User: How does a nanobody grip a surface where acidic side chains flank an exposed tyrosine, leucine and proline? The target is Modifier of suppressor tRNAs, from Tegunavirus.

Target sequence: MFNREDIVSVVLTQDEFEDILYNPSLTIVQKENTLPGFHLTSLYVYDSPESKKVSYSVYREITVDGAHYYKVR

Starting nanobody: QVQLVETGGGLVQAGGSLRLSCVASGGVSNIRNIGWFRQAPGKERDFVAGIRFRGNKLYYQDSVKGRFTISRDNAKNTVYLQMNSLKPEDTAVYYCKALVLVDEEYGLYPQVWGRGTLVTVSS

Predicted structure:
């Protein structure tokens, strides 16, 4: 891991997040993290089924303030 | 609670056609997509074609585009895979898979698989 400026997050709409979540052709590992007042759904999208390299990830973060969606590469 | 059953597999000569059916039962209103996958002997299970229910968006592996067509009959809770111009390389067990929304607030989207149906394409 080399440079923090190479990490880019982009705000997504709910529809953009769902386009990834519900796309049956993508290779995705889904993880959930739940704490009081906080729920994070993480989708790790891989370059190929055999790759250990994540191409990008998308998130749904649910807090008391509502749902927020973003993409990280 | 969601269950999927594949039917329509069988033996067909190269150049022939088959139509597979993925019949869904139980909590079907919670299904968000259905995809077809296939597994040839000694190989991993690969994506073939899929449909996202909201918007009826269709997805195809490049090797089946123009030959296979996915479609949906909501009244019968069934997704079809029409397979035309079949090749020996299409020989595999075909599975359907559903992504099911159980709890939107907590992000629970389990995947449900059918038992599979064998397609054999002879040369």
């Amino acid at each position: 891991m080399f440079n923090r400026e190479d990490i880019v997050s982009v705000v997504l709409t709910q529809d953009e997040f769902e386009d990834i979540l519900y796309n049956p052709s993508l290779t995705i590992v889904q993880k959930e993290n739940t704490l009081p007042g906080f729920h994070l759904t993480s989708l790790y999208v891989y370059d190929s089924p055999e790759s250990k390299k994540v191409s990008y990830s998308v998130y749904r973060e649910i807090t008391v303030d509502g749902a927020h969606y973003y993409k990280v590469r | 609670q969601v269950q999927l059953v594949e039917t329509g597999g069988g033996l067909v000569q190269a150049g022939g056609s088959l139509r597979l059916s993925c019949v869904a039962s139980g909590g079907v209103s919670n299904i968000r997509n259905i995809g077809w996958f296939r597994q040839a002997p000694g190989k991993e299970r690969d994506f073939v074609a899929g449909i996202r229910f909201r918007g009826n968006k269709l997805y195809y592996q490049d090797s089946v585009k123009g030959r296979f067509t996915i479609s949906r009959d909501n009244a019968k809770n069934t997704v079809y895979l029409q397979m035309n111009s079949l090749k020996p390389e299409d020989t595999a067990v075909y599975y359907c898979k559903a992504l099911v929304l159980v709890d939107e607030e907590y992000g629970l989207y389990p995947q449900v698989w059918g038992r599979g149906t064998l397609v054999t394409v002879s040369s």

Expert: It has to cover the nonpolar patch while satisfying the charges and backbone groups around it. Initially, binder R32, L99 and Y109 lie against target Y22, binder F47 and Y59 cover target P24, and binder R52 pairs with target E18 and D19. Numbering is sequential along each chain. All structures and binding changes here are computed predictions, not measurements.

User: Call the best design so far the template, with each mutant made from it and compared with it. Verdict on P110V?

Expert: Predicted to be beneficial, so it enters the template. Neither residue at this CDR3 position touches the target steadily. Elsewhere, binder F37, E44 and R45 gain contacts with target P49, S48 and E50 respectively, while binder E104 loses a backbone hydrogen bond to target R60 but escapes the like charge of target E18. Removing proline's constraint may let the loop and framework settle differently.

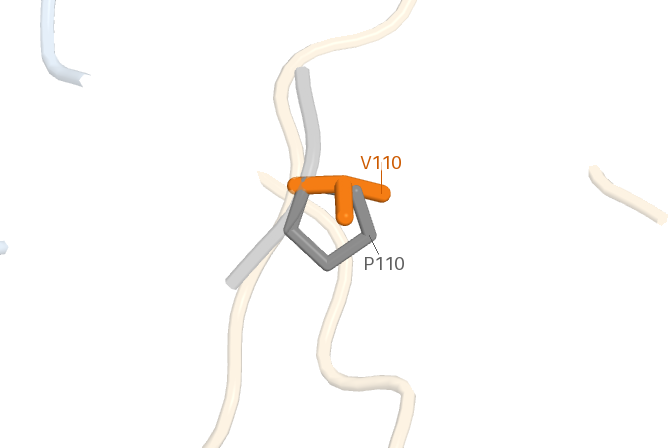
P110V, with the old binder laid onto the new pose and no target residue near enough to draw; close-ups show old side chains in gray, new in orange and target residues in blue. In every panel, a dashed line is a polar contact in that particular model; the text goes by what most predictions agree on, which may be fewer bonds.

User: Would the Y109I mutant bind less well than the template?

Expert: Yes, it is predicted to, so tyrosine stays. In CDR3, Y109 rests against target L21 and Y22 and hydrogen-bonds to Y22. Isoleucine keeps L21 and a backbone bond to target Q30 but loses Y22, and binder K97 loses its bond to target P24. Nonpolar bulk alone seems unable to replace the ring and hydroxyl.

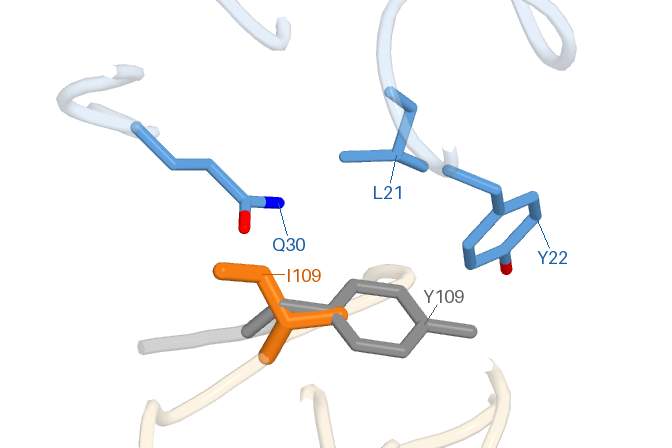
Y109I with target L21, Y22 and Q30.

User: Is R52G an upgrade?

Expert: No, it's a predicted downgrade. This CDR2 arginine forms a salt bridge with target D19 and lies against Y22, whereas glycine only grazes Y22 and P24. Binder N33 and F53 pick up Y22, and binder R54 pairs with target D15, but the framework contacts gained with P110V disappear.

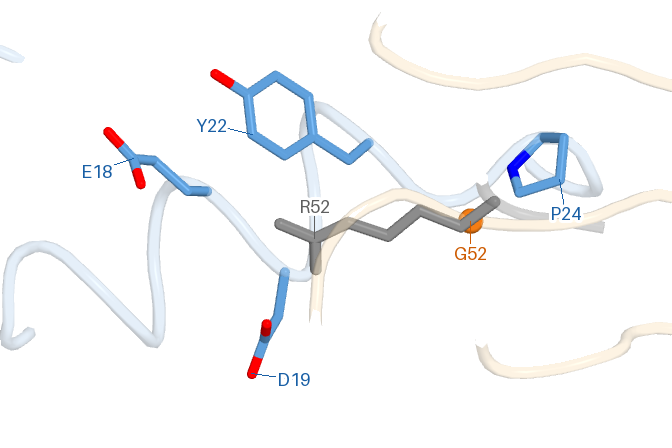
R52G with target E18, D19, Y22 and P24.

User: Is binding lower or higher after R52I?

Expert: Much lower in the prediction, with no reliable docked arrangement. Isoleucine cannot pair with target D19, and since glycine does less harm, its branched shape may also fit poorly.

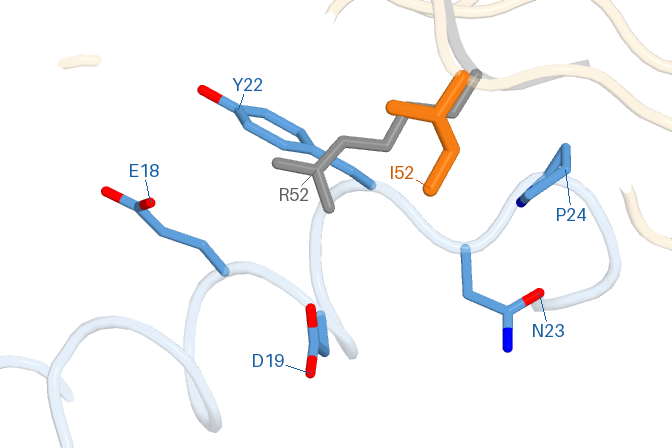
R52I with target E18, D19, Y22, N23 and P24.

User: Would E104R make the binder better?

Expert: Probably not; predicted binding looks unchanged, and the template keeps glutamate. Positive charge might seem suited to an acidic target, but neither side chain at this CDR3 position makes a lasting contact.

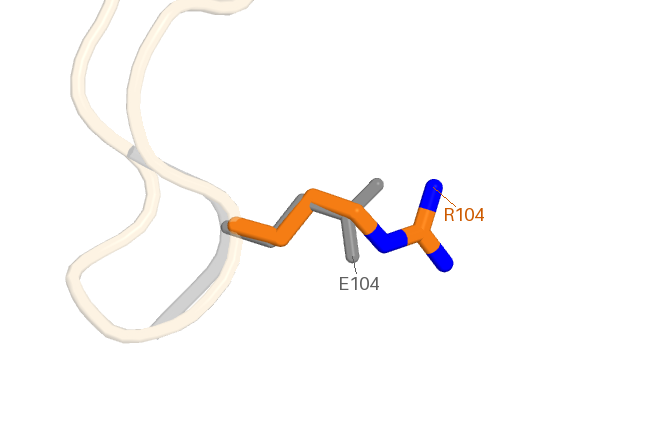
E104R, with no target residue near enough to draw.

User: Give me a call on I34T: keep, cut, or indifferent?

Expert: Keep; modelled binding improves, and T34 joins the template. Both residues at this CDR1 position only brush target P24, so the contacts don't explain the gain. The smaller, more polar threonine may influence how the loop sits.

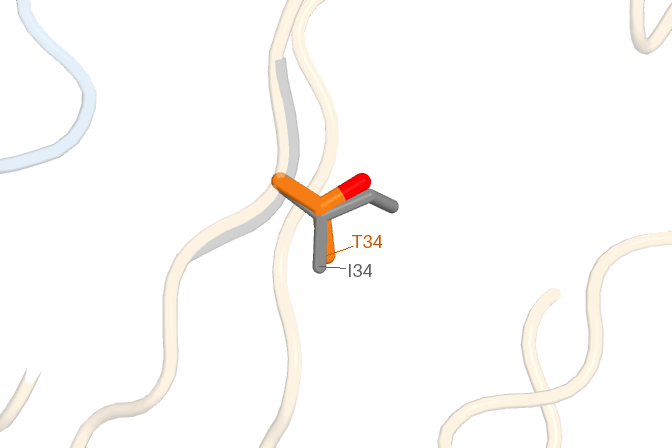
I34T, with no target residue close enough to show.

User: Verdict on K97N?

Expert: Strongly detrimental, by prediction. From the base of CDR3, lysine hydrogen-bonds to the backbone of target P24 and L26, and the mutant has no convincing pose. Asparagine can donate hydrogen bonds too, but is uncharged and probably too short to reach those carbonyls.

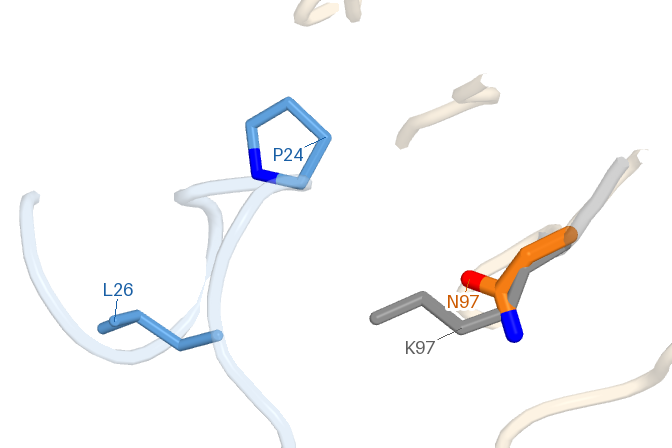
K97N laid onto the earlier design's pose, with target P24 and L26.

User: Would K97A bind less well than the template?

Expert: Yes, far less well, as modelled. Alanine loses both of those bonds. Binder F37 also leaves target S25, and binder Q111 releases the backbone of target L26, suggesting that lysine anchors its neighbours on this loop.

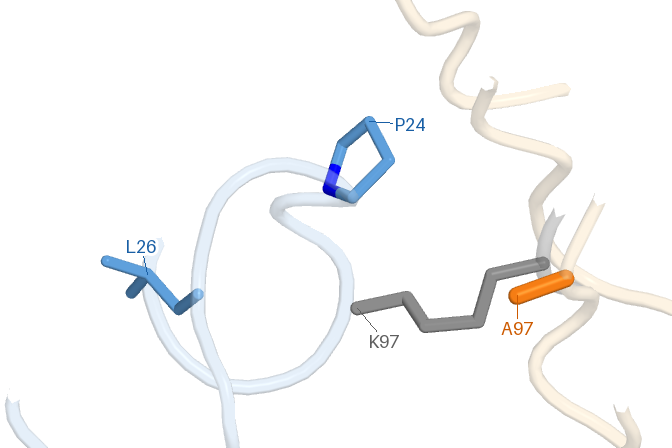
K97A with target P24 and L26.

User: Is R32T an upgrade?

Expert: No, it's a large predicted downgrade. Threonine at this CDR1 position still lies against target Y22, as arginine does, so the contacts leave the drop unexplained. Arginine's length or its charge near an acidic helix could matter.

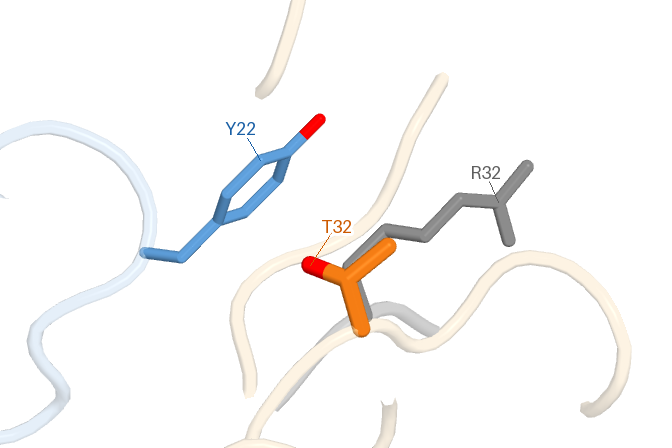
R32T with target Y22.

User: Is binding lower or higher after G35P?

Expert: Computed binding is far lower, and no dependable pose emerges. This CDR1 glycine lightly touches target P24. Proline adds bulk and removes a backbone NH, so it may crowd the target or distort the binder's strand.

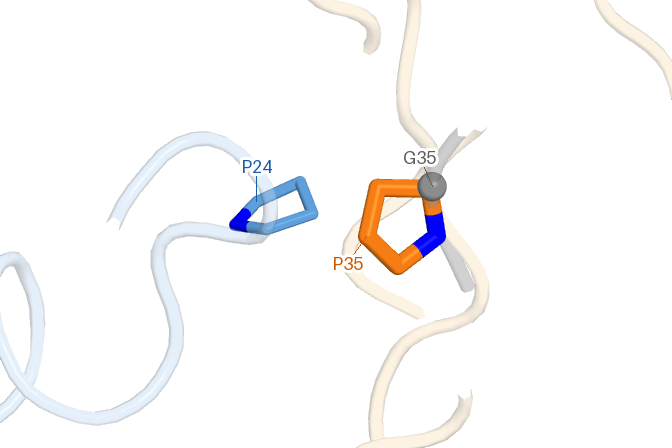
G35P laid onto the earlier design's pose, with target P24.

User: Would G50L make the binder better?

Expert: Probably not; it looks much worse in the prediction, which cannot place the mutant with confidence. This CDR2 glycine also just brushes target P24. Leucine suits proline chemically, but likely fills the space P24 needs.

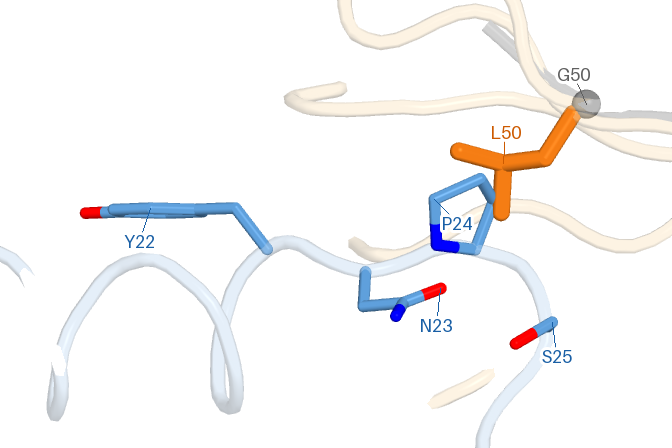
G50L laid onto the earlier design's pose, with target Y22, N23, P24 and S25.

User: Keep, cut, or indifferent on Q111V?

Expert: Cut; predicted binding worsens sharply, and the docking becomes uncertain. In CDR3, glutamine hydrogen-bonds to the backbone of target L26. Valine's short, nonpolar side chain cannot, which plausibly leaves that backbone without a partner.

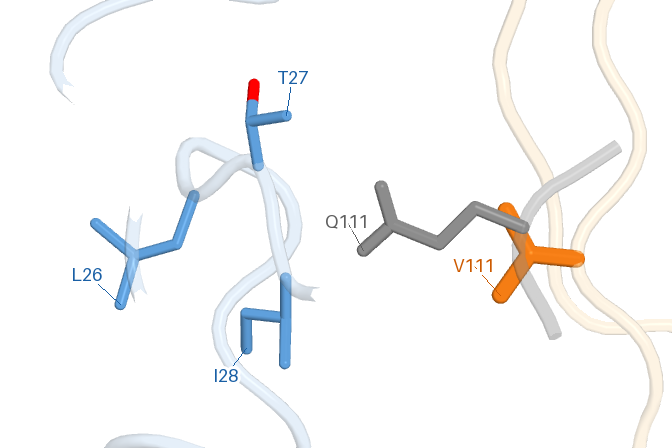
Q111V laid onto the earlier design's pose, with target L26, T27 and I28.

User: Verdict on G50R?

Expert: Heavily detrimental in the model, again without a trustworthy pose. Charged arginine fares as badly as nonpolar leucine, which points to lack of room beside target P24.

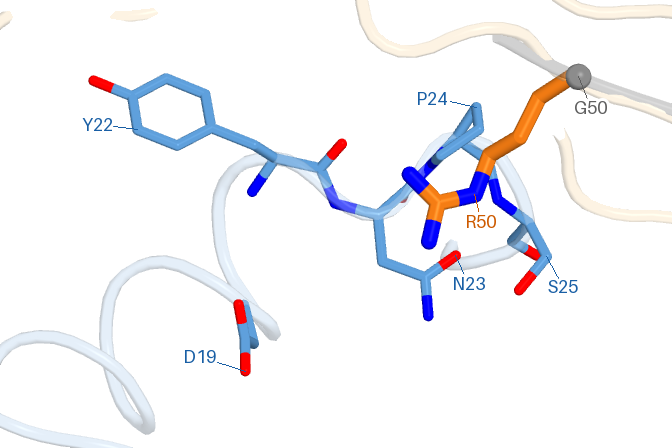
G50R laid onto the earlier design's pose, with target D19, Y22, N23, P24 and S25.

User: Would Y106S bind less well than the template?

Expert: No, it is expected to bind better, and it becomes the template. The CDR3 tyrosine leans on target H39, while serine only skims target E32, H39 and R60. Binder E44 and R45 also stop packing against target E50. No new firm contact explains the gain, though a smaller residue may let the loop sit more comfortably.

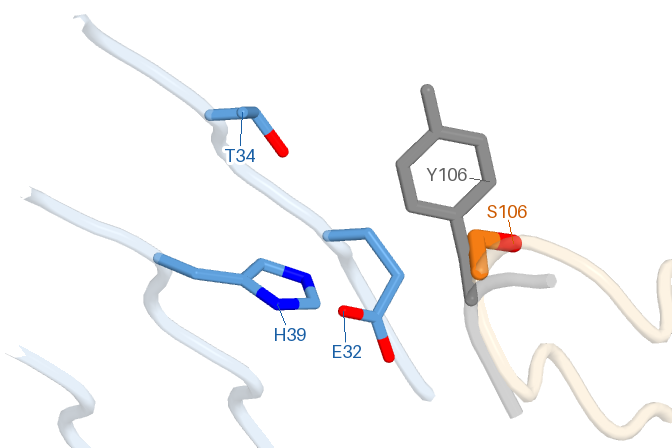
Y106S with target E32, T34 and H39.

User: Is Y59N an upgrade?

Expert: No, it's a steep predicted downgrade, with no well-defined complex. The CDR2 tyrosine covers target N23 and P24. Aromatic rings pack well against proline, and small, polar asparagine probably cannot supply that surface.

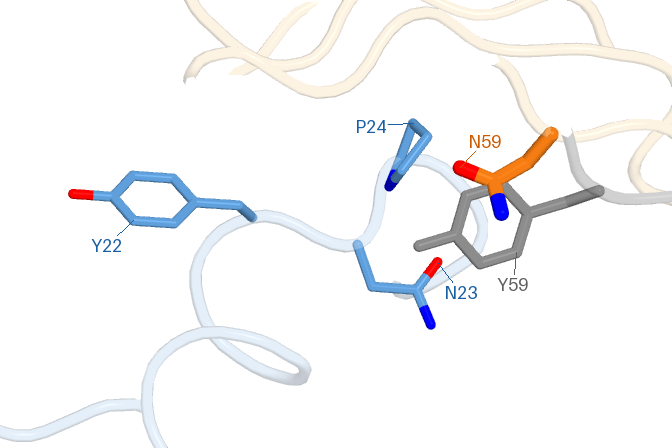
Y59N with target Y22, N23 and P24.

User: Is binding lower or higher after R52V?

Expert: Predicted to be far lower, with no credible pose. Like isoleucine, valine branches close to the backbone and cannot reproduce arginine's salt bridge with target D19. Both fare worse than glycine, consistent with a shape penalty on top of the lost charge.

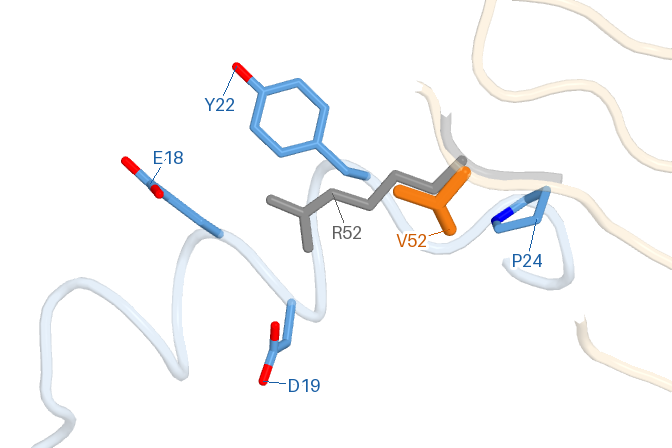
R52V laid onto the earlier design's pose, with target E18, D19, Y22 and P24.

User: Which design comes out best overall?

Expert: The one carrying P110V, I34T and Y106S. It is predicted to bind far better than the start, with a confidently modelled interface.

Final sequence: QVQLVETGGGLVQAGGSLRLSCVASGGVSNIRNTGWFRQAPGKERDFVAGIRFRGNKLYYQDSVKGRFTISRDNAKNTVYLQMNSLKPEDTAVYYCKALVLVDEESGLYVQVWGRGTLVTVSS

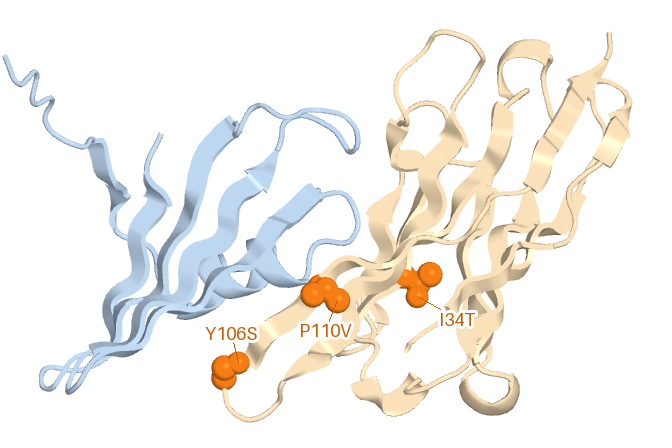
The final complex, with the target in pale blue, the binder in pale orange and side chains that differ from the start as orange spheres.

User: What does this target want from a binder?

Expert: The predictions favor a close fit around the target stretch from D19 to L26. Target Y22 is surrounded by binder R32, R52, L99 and Y109, with R52 also pairing with target D19. Target P24 suits aromatic cover from binder F47 and Y59, with glycines at binder 35 and 50 apparently leaving it room. The target backbone from P24 to I28 calls for long hydrogen-bond donors, binder K97 and Q111.

Further out, CDR3 makes backbone bonds with target Q30, and framework residues F37, Q39, E44, R45 and W113 meet the target loop from S48 to E50, although no substitution tests those framework positions.

The favored changes, valine at binder 110, threonine at 34 and serine at 106, all involve residues with little direct contact. The predictions argue against shortening R32, R52, K97 or Q111, removing the rings of Y59 or Y109, or crowding the two glycines, and they show no reward for positive charge at 104, where it finds no partner.